Client: The target is the DUF6894 domain-containing protein from Sphingomonas, and the binder is an antibody Fv.

Target sequence: MQRYRFQFGDVGGFAGETLESDHSSGEDAMCDAARTAAEMLKEQAQAGPGLNGFTITIVGPDGQAVGGIEVLIRGPSDRL

Starting heavy and light chains: VH: EVKLVESGGDLVKPGGSLKLSCAASGFTFSKYAMSWVRQTPDKRLEWVATINYDGSETYYPDSVKGRFTISRDNAKNTLYLQIDSLKSEDTAIYFCARRYMLYAFAYWGQGTSVTVSS VL: DIVMTQSPATLSVTPGDRVSLSCRASQTIYSRLHWYQQKSHESPRLLIKFATMLVSGIPSRFSGSGSGSDFTLSINSVEPEDVGVYYCQNFQDDLVTFGGGTKLEIK

This is the structural model for those sequences.
């Protein structure tokens, strides 16, 4: 088990926050980040209109970026 | 300032029914999911219901499913909990809580007391 | 279902002590754990979210640590106002589970 960090971007009260979690591999960390992103997106939808995209950057034990999750929301908005 | 005020707790007999209310103010009620959490006499906390912002989805633990109904009236800024077929184990203080990201409950009411006794 | 087990059930301390409260999950929950304080005759108060993130307005003497299945709430230097019951809470798939609580009291 090694320590990974999830860095949150563009997420309401989580922007600039860092979550630490121990994982056996970068792949395990990526799976947990994906589940977390899915839960956060569901929470936004359950809290009503105003969905926003966000990012989770995964940083490995050596300080290197391992990967990330990016959630993009495209509205029914203006098409020119 | 977020404010949640529960009411409707009472002394009731087993098999009876009761409807609890929670009046919300200080925020746009219709934009938030809401939950009920109860505290039994032994001080244990138990989540009992969640409702999404427009009332279209509700969630319950198995222990209360079929007996408890959460609902909301967004025009009145009010959350409800209907409790049917009351049992002695439903004796508790019932808190209204605003659900925050990932089920963190940052705002709670002061609770309303329900006692189920013969 | 995930069972959350807190220990000890009661902790008696002297002001100024450093204390640690334990919460164990029956399976890995990564960092999906929140901590609450409940003082006598009050509603629960959110202290820590996601195992380690201190909530704004909570005194810095409180801290959380752990991930996976073993979690700790620490109070660096206990103050008399910290008397109360402390709960850990997990969530999974729209289900919420609280631990049984740890009562902190002053000798």
């Amino acid at each position: 088990m090694q320590r990974y960090r999830f860095q949150f971007g563009d997420v309401g009260g989580f922007a600039g926050e860092t979550l630490e979690s121990d994982h056996s591999s970068g792949e395990d960390a990526m799976c947990d980040a994906a589940r977390t992103a899915a839960e956060m997106l569901k929470e936004q939808a359950q809290a009503g209109p105003g969905l926003n995209g966000f990012t989770i950057t995964i940083v490995g034990p050596d300080g290197q970026a391992v990967g990330g999750i990016e959630v993009l929301i495209r509205g029914p908005s203006d098409r020119l | 300032e977020v404010k949640l005020v529960e009411s409707g707790g009472d002394l009731v007999k087993p098999g009876g029914s009761l409807k609890l209310s929670c009046a919300a103010s200080g925020f746009t009620f219709s934009k938030y999911a809401m939950s009920w959490v109860r505290q039994t006499p032994d001080k244990r906390l138990e989540w009992v219901a969640t409702i999404n912002y427009d009332g279209s989805e509700t969630y319950y633990p198995d222990s209360v499913k079929g007996r408890f109904t959460i609902s909301r009236d967004n025009a009145k800024n009010t959350l409800y909990l209907q409790i049917d077929s009351l049992k002695s184990e439903d004796t508790a203080i019932y808190f209204c809580a605003r659900r925050y990201m990932l089920y963190a409950f940052a705002y709670w009411g002061q609770g309303t007391s329900v006692t189920v006794s013969s | 279902d995930i069972v959350m087990t807190q220990s000890p059930a009661t902790l008696s301390v002297t002001p100024g002590d450093r204390v640690s409260l334990s919460c164990r999950a029956s399976q890995t929950i990564y960092s999906r754990l929140h901590w609450y304080q409940q003082k006598s005759h009050e509603s629960p108060r959110l202290l820590i979210k996601f195992a380690t993130m201190l909530v704004s307005g909570i005194p810095s003497r409180f801290s959380g640590s752990g991930s996976g299945s073993d979690f700790t709430l620490s109070i660096n230097s206990v103050e008399p106002e910290d008397v109360g019951v402390y709960y850990c809470q997990n969530f999974q798939d729209d289900l919420v589970t609280f631990g049984g609580g740890t009562k902190l009291e002053i000798k």

Every structure and every binding effect discussed here is computed from models, and none has been tested in the laboratory.

Client: Counting residues in sequence along each chain, would light Y30E hurt how this binder sticks to the target?

Consultant: Yes, it's predicted to hurt, and by a large margin. Light Tyr30 sits in CDR-L1, where it packs against the target's His23 and Asp32 and hydrogen-bonds to its Asp28. With Glu there, the model no longer settles on a confident placement for the side chain. The likely problem is charge: a negative group replaces a neutral aromatic one beside two target acids. The starting design remains the incumbent.

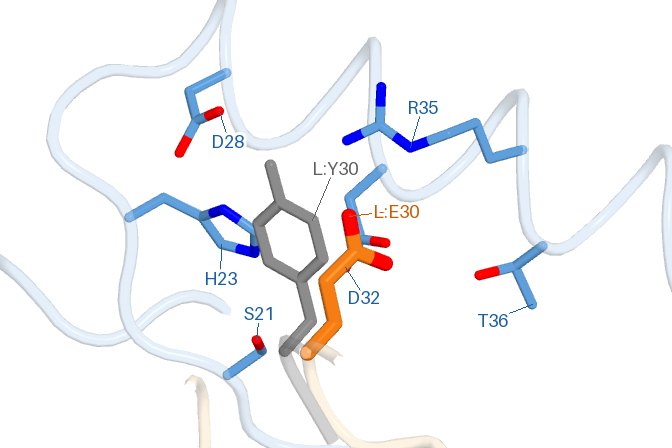
Light Y30E near the target's His23, Asp28 and Asp32, with the old side chain in gray, the new one in orange and target residues in blue. Dashes in these pictures mark polar contacts in a single prediction; some don't hold up in repeat predictions, and the text doesn't count them.

Client: What is the expected binding outcome of light M53V/D94Q?

Consultant: Probably diminished binding. Light Met53, in CDR-L2, lies against the target's Phe14, Glu17, Thr18 and Leu19, while light Asp94, in CDR-L3, forms a salt bridge with its Lys42. Neither replacement is placed confidently. Val is shorter than Met, and Gln lacks the charge that pairs with Lys42, so either change could plausibly cost something. Made together, they can't be blamed separately. The incumbent stays.

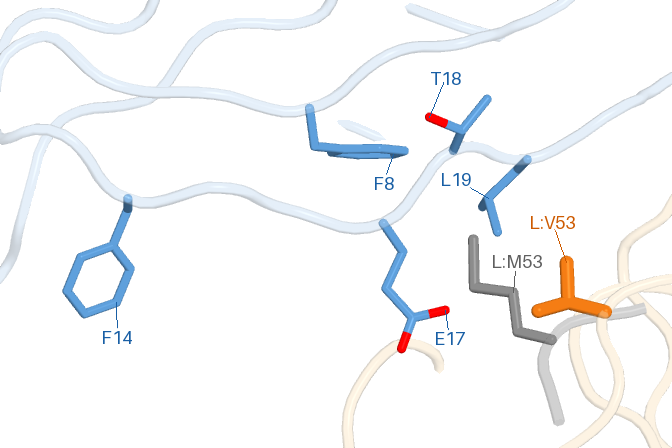
Light M53V near the target's Phe14, Glu17, Thr18 and Leu19.

Client: What would you expect if light Q92D were applied to the binder and then tested against the target?

Consultant: Expect roughly unchanged binding, according to the prediction. Light Gln92, in CDR-L3, has no steady contact with the target. Asp92 gains a salt bridge with the target's Arg35 but also comes near its Glu39, a like charge. Those two effects may offset each other. Elsewhere, light Asp93 pairs with the target's Lys42 and heavy Arg99 packs against its Glu43. The mutation isn't carried forward.

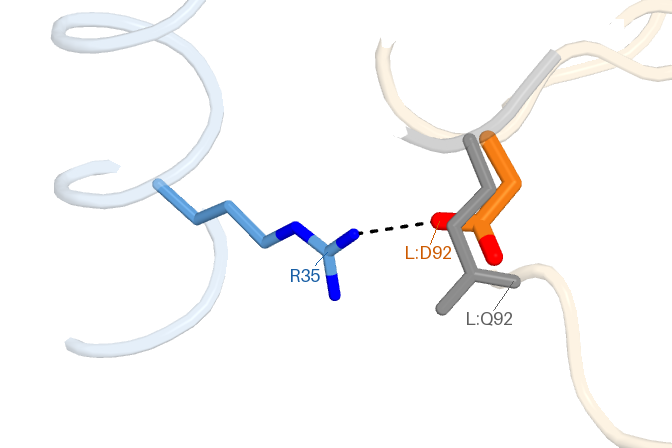
Light Q92D near the target's Arg35.

Client: Good or bad for binding: heavy A33L?

Consultant: Good, by prediction. Heavy Ala33, in CDR-H1, only grazes the target's Gln46 and Ala47, whereas Leu33 packs against both. The larger nonpolar side chain probably fills space that Ala leaves open. The design does this despite losing a hydrogen bond between heavy Arg99 and the target's Gln46. It becomes the new incumbent, so heavy Leu33 is carried forward.

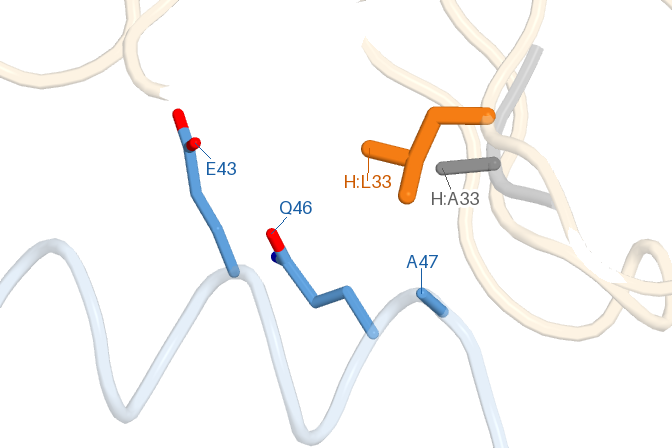
Heavy A33L near the target's Glu43, Gln46 and Ala47.

Client: Tighter or looser binding after light D93W?

Consultant: Looser, and by a lot, in the prediction. In the incumbent, light Asp93 of CDR-L3 makes a salt bridge with the target's Arg35. Trp is large and uncharged, so it can't replace that pairing, which is a reasonable explanation for the drop. The model finds no confident position for the new side chain. The incumbent is unchanged.

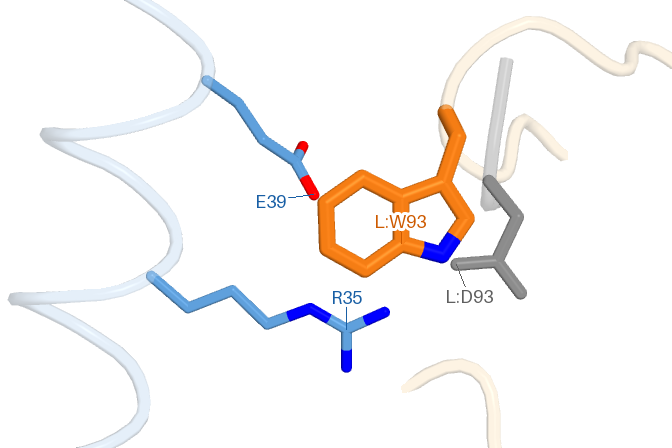
Light D93W near the target's Arg35 and Glu39.

Client: Should I expect heavy M101R/light M53Q to leave binding to the target intact, or change it?

Consultant: Leave it about intact, the model suggests. Heavy Met101, in CDR-H3, packs against the target's Val11 and Phe14; Arg101 rests on Gly13 and Phe14 instead. Light Met53 gives up a broad nonpolar contact with Phe8, Phe14, Glu17, Thr18 and Leu19. In return, Gln53 hydrogen-bonds to the backbone of Thr18 and still packs on Leu19. Polar gains may be balancing nonpolar losses, though the pair can't be separated. Neither mutation is kept at this point.

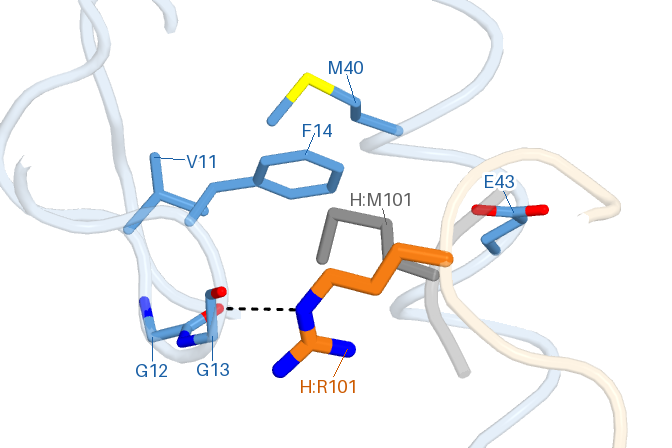
Heavy M101R near the target's Val11, Gly13, Phe14, Met40 and Glu43.

Client: Would light Y30R/F50L hurt how this binder sticks to the target?

Consultant: Yes, it's predicted to hurt. Light Tyr30 packs on the target's His23 and Asp32, and light Phe50, in CDR-L2, packs on its Leu19. Neither new side chain is placed with confidence. Both mutations remove an aromatic ring, which may be the common loss. Arg's positive charge, which could in principle suit the nearby acids, doesn't rescue the design. Which mutation does the damage is unclear, and the incumbent stands.

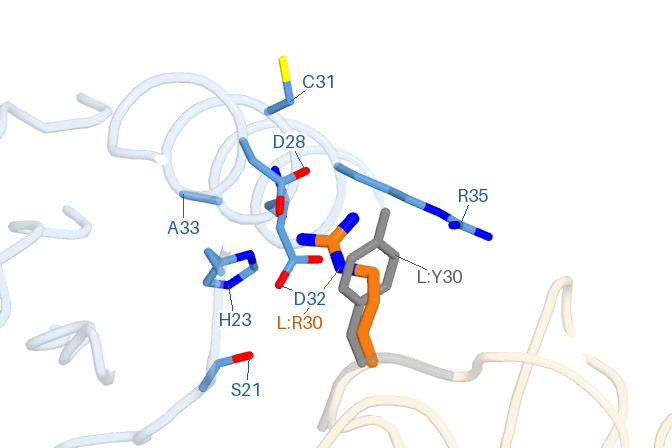
Light Y30R near the target's His23, Asp28, Asp32 and Arg35.

Client: What is the expected binding outcome of heavy Y53I?

Consultant: Probably much diminished binding. Heavy Tyr53, in CDR-H2, packs along the target's Ala47, Gly48 and Pro49, and its backbone hydrogen-bonds with the backbone of Gln46. Ile is nonpolar but smaller and has no aromatic ring, so it probably covers that stretch less well. Its modeled position isn't confident. This mutation is made alone, so the predicted loss belongs to it. The incumbent keeps Tyr53.

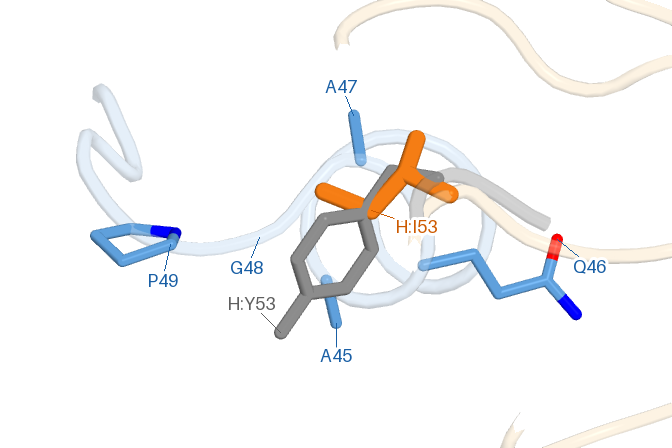
Heavy Y53I near the target's Gln46, Ala47, Gly48 and Pro49.

Client: What would you expect if light F91Y were applied to the binder and then tested against the target?

Consultant: Expect much weaker binding, the model says. Light Phe91, in CDR-L3, makes only marginal contact with the target's Glu39, and Tyr91 has no confident placement. The change adds just one hydroxyl group to the ring. Such slight contact with the target doesn't explain so large a drop. The mutation is not adopted.

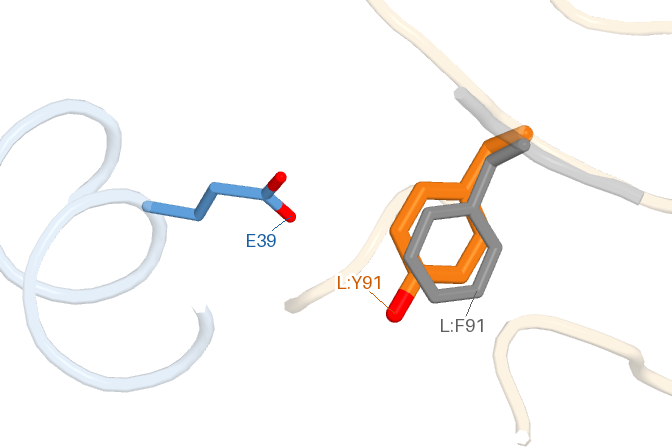
Light F91Y near the target's Glu39.

Client: Good or bad for binding: heavy Y32H/light Y30H?

Consultant: Good, by prediction. Heavy Tyr32, in CDR-H1, has no steady target contact, and His32 just reaches Ala47. Light Tyr30 packs on the target's His23 and Asp32; His30 keeps the Asp32 contact. Light Arg32 also gains packing on Glu39, while light Ser31 loses a hydrogen bond to Ser21. At light 30, His may work because it is smaller yet still aromatic, but the two mutations aren't tested apart. Both are carried forward with heavy Leu33 in the new incumbent.

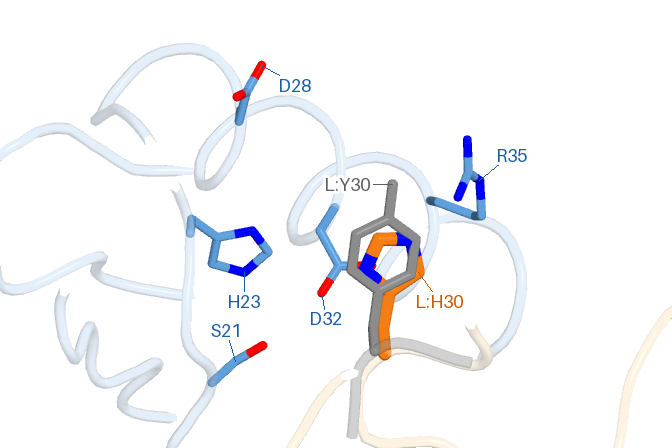
Light Y30H near the target's His23, Asp28 and Asp32.

Client: Tighter or looser binding after heavy L33Y?

Consultant: Looser, and by a lot, in the prediction. Heavy Leu33 packs on the target's Gln46 and Ala47, the contact that came in with A33L. Tyr33 has no confident position. Its bulkier, more polar side chain probably doesn't fit where Leu does. The incumbent keeps Leu33.

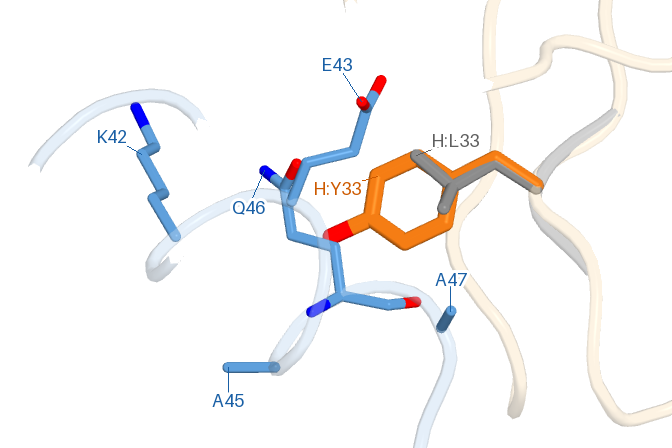
Heavy L33Y near the target's Glu43, Gln46 and Ala47.

Client: Should I expect heavy M101R/light M53Q/light F91Y to leave binding to the target intact, or change it?

Consultant: Change it, for the better, the model predicts. Heavy Met101 leaves Val11, Phe14 and Met40, and Arg101 only skims the target's Glu17 and Glu43. Light Gln53 hydrogen-bonds to Thr18 and packs on it, in place of Met53's wider nonpolar contact. Light Tyr91 still barely meets Glu39. Heavy Tyr100 gains a hydrogen bond to Glu17, though light Arg32 loses packing on Arg35 and Glu39, and light Ser67 loses a hydrogen bond to Ser21.

On earlier incumbents, the first two mutations together were about neutral and F91Y alone was strongly unfavorable. The benefit therefore seems to depend on the combination or the changed background, and the contacts don't settle which. All three are carried forward in the new incumbent.

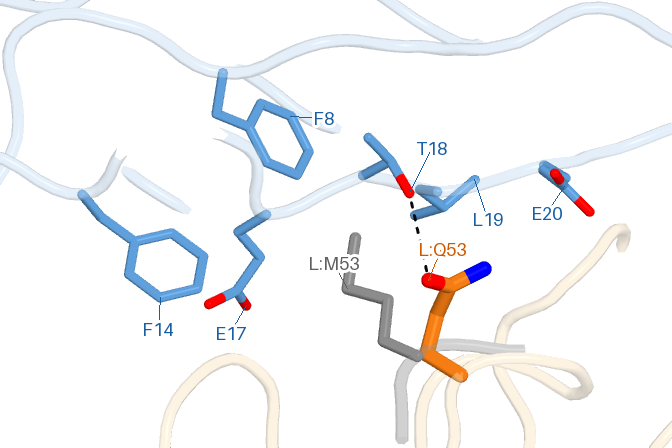
Light M53Q near the target's Phe14, Glu17, Thr18 and Leu19.

Client: Would heavy K31D/heavy Y53I/light D94T hurt how this binder sticks to the target?

Consultant: Yes, it's predicted to hurt badly. Heavy Lys31, in CDR-H1, scarcely meets the target's Ala47. Heavy Tyr53 packs on Gln46 through Pro49, and light Asp94 has a salt bridge with Lys42 plus a hydrogen bond to Gln46. None of the replacements is placed confidently. Y53I was already strongly unfavorable alone, so it may account for much of the loss, but the other two shares remain unknown. The incumbent stays.

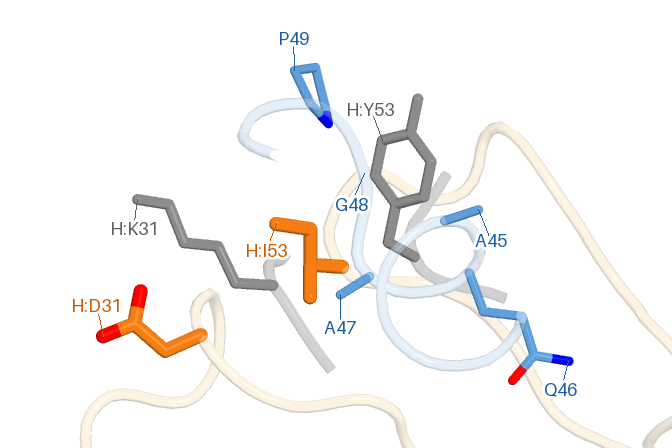
Heavy Y53I and K31D near the target's Gln46, Ala47, Gly48 and Pro49.

Client: What is the expected binding outcome of heavy Y103R?

Consultant: Probably diminished binding. Heavy Tyr103, in CDR-H3, hydrogen-bonds to the target's Glu43 through its backbone, and Arg103 retains that bond. The new side chain, however, brings a positive charge near the target's Lys42, a likely source of repulsion. Heavy Leu102 also loses packing on Glu39, and light Asp94 loses its hydrogen bond to Gln46, while light Gln53 gains contact with Glu17. The incumbent keeps Tyr103.

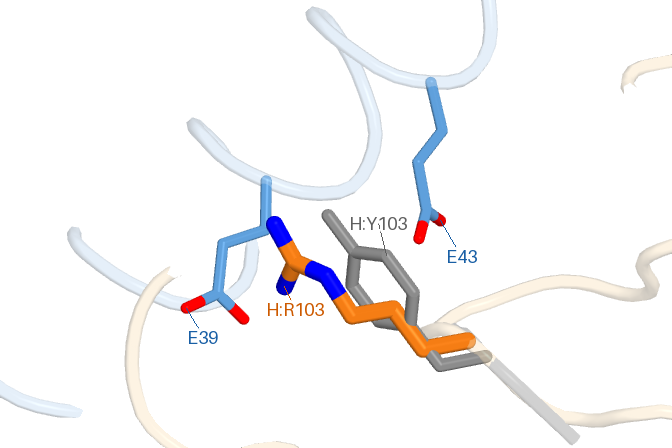
Heavy Y103R near the target's Glu39 and Glu43.

Client: What would you expect if light D93W were applied to this newer incumbent and then tested against the target?

Consultant: Expect weaker binding, by prediction. This time Trp93 does have a modeled position, packing on the target's Arg35, Ala38 and Glu39. Heavy Arg99 and Tyr100 pick up contacts too, with Glu43 and Gln46 for the first and Glu17 for the second. Even so, the salt bridge between light Asp93 and Arg35 is gone, and the added packing apparently doesn't make up for it. The mutation is rejected on this background as well.

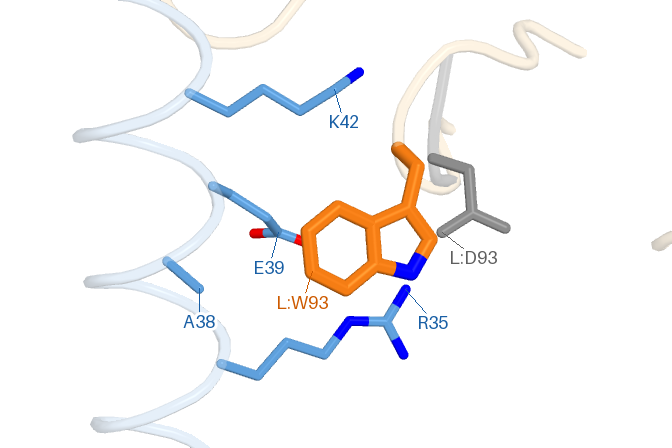
Light D93W near the target's Arg35, Ala38, Glu39 and Lys42.

Client: Good or bad for binding: heavy L33M/N52V/Y53F?

Consultant: Bad, with a large predicted loss. Met33 keeps Leu33's contact with the target's Gln46 but not the one with Ala47. Heavy Val52, in CDR-H2, still packs on Gln46 as Asn52 does, and Phe53 preserves all of Tyr53's listed contacts. On the light chain, Ser31 loses its packing on Leu19 and its hydrogen bond to the backbone of Glu20. These changes don't fully explain so large a drop, and no single mutation can be held responsible. The incumbent remains.

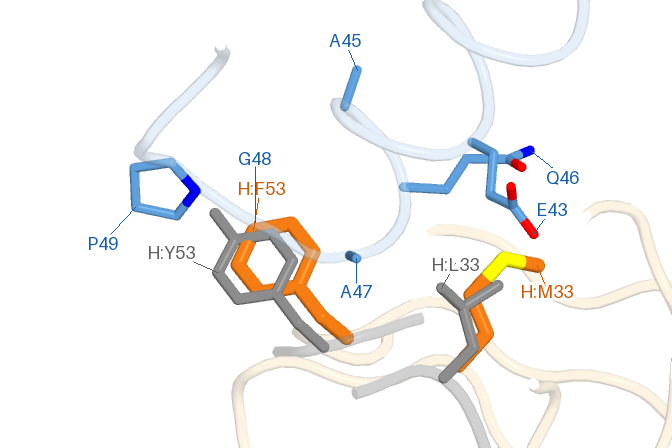
Heavy Y53F and L33M near the target's Gln46, Ala47, Gly48 and Pro49.

Client: Which design stands best overall, then?

Consultant: The incumbent that took on heavy M101R/light M53Q/light F91Y. It also carries heavy A33L and Y32H and light Y30H, and it is predicted to bind far better than the starting design. Confidence in its modeled interface is moderate.

Final heavy and light chains: VH: EVKLVESGGDLVKPGGSLKLSCAASGFTFSKHLMSWVRQTPDKRLEWVATINYDGSETYYPDSVKGRFTISRDNAKNTLYLQIDSLKSEDTAIYFCARRYRLYAFAYWGQGTSVTVSS VL: DIVMTQSPATLSVTPGDRVSLSCRASQTIHSRLHWYQQKSHESPRLLIKFATQLVSGIPSRFSGSGSGSDFTLSINSVEPEDVGVYYCQNYQDDLVTFGGGTKLEIK

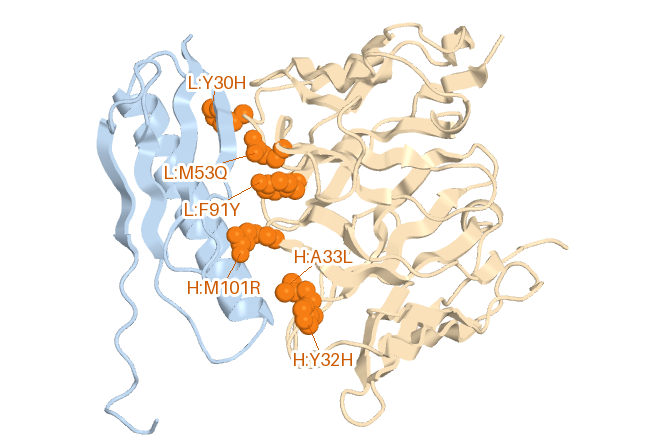
The whole final complex, with the target in pale blue, the binder in pale orange and the side chains that differ from the start as orange spheres.

Client: What does this target want from a binder?

Consultant: On the heavy chain, the predictions favor close packing against the target's Gln46 to Pro49. Position 33 wants a mid-sized nonpolar side chain: Leu beats Ala, and Tyr does badly. Position 53 wants Tyr. Ile fails there alone, while Phe is only seen failing in a group. Position 103 should avoid Arg, near Lys42.

On the light chain, acids suit the target's basic patch. Asp93 pairs with Arg35, and replacing it with Trp loses out on two backgrounds. Asp94 pairs with Lys42 and looks worth keeping, though it was only changed alongside other residues. Position 30 faces target acids, so avoid Glu; His is favored, with the doubt that it arrived together with heavy Y32H. Phe50, against Leu19, also seems worth keeping, on similarly mixed evidence.

Light Gln53 offers a polar contact with Thr18, and heavy position 101 accepts Met or Arg, but their value depends on their partners. Light Tyr91 is the clearest warning: unfavorable alone, yet part of the best design. Mutations there should be judged again whenever the background changes.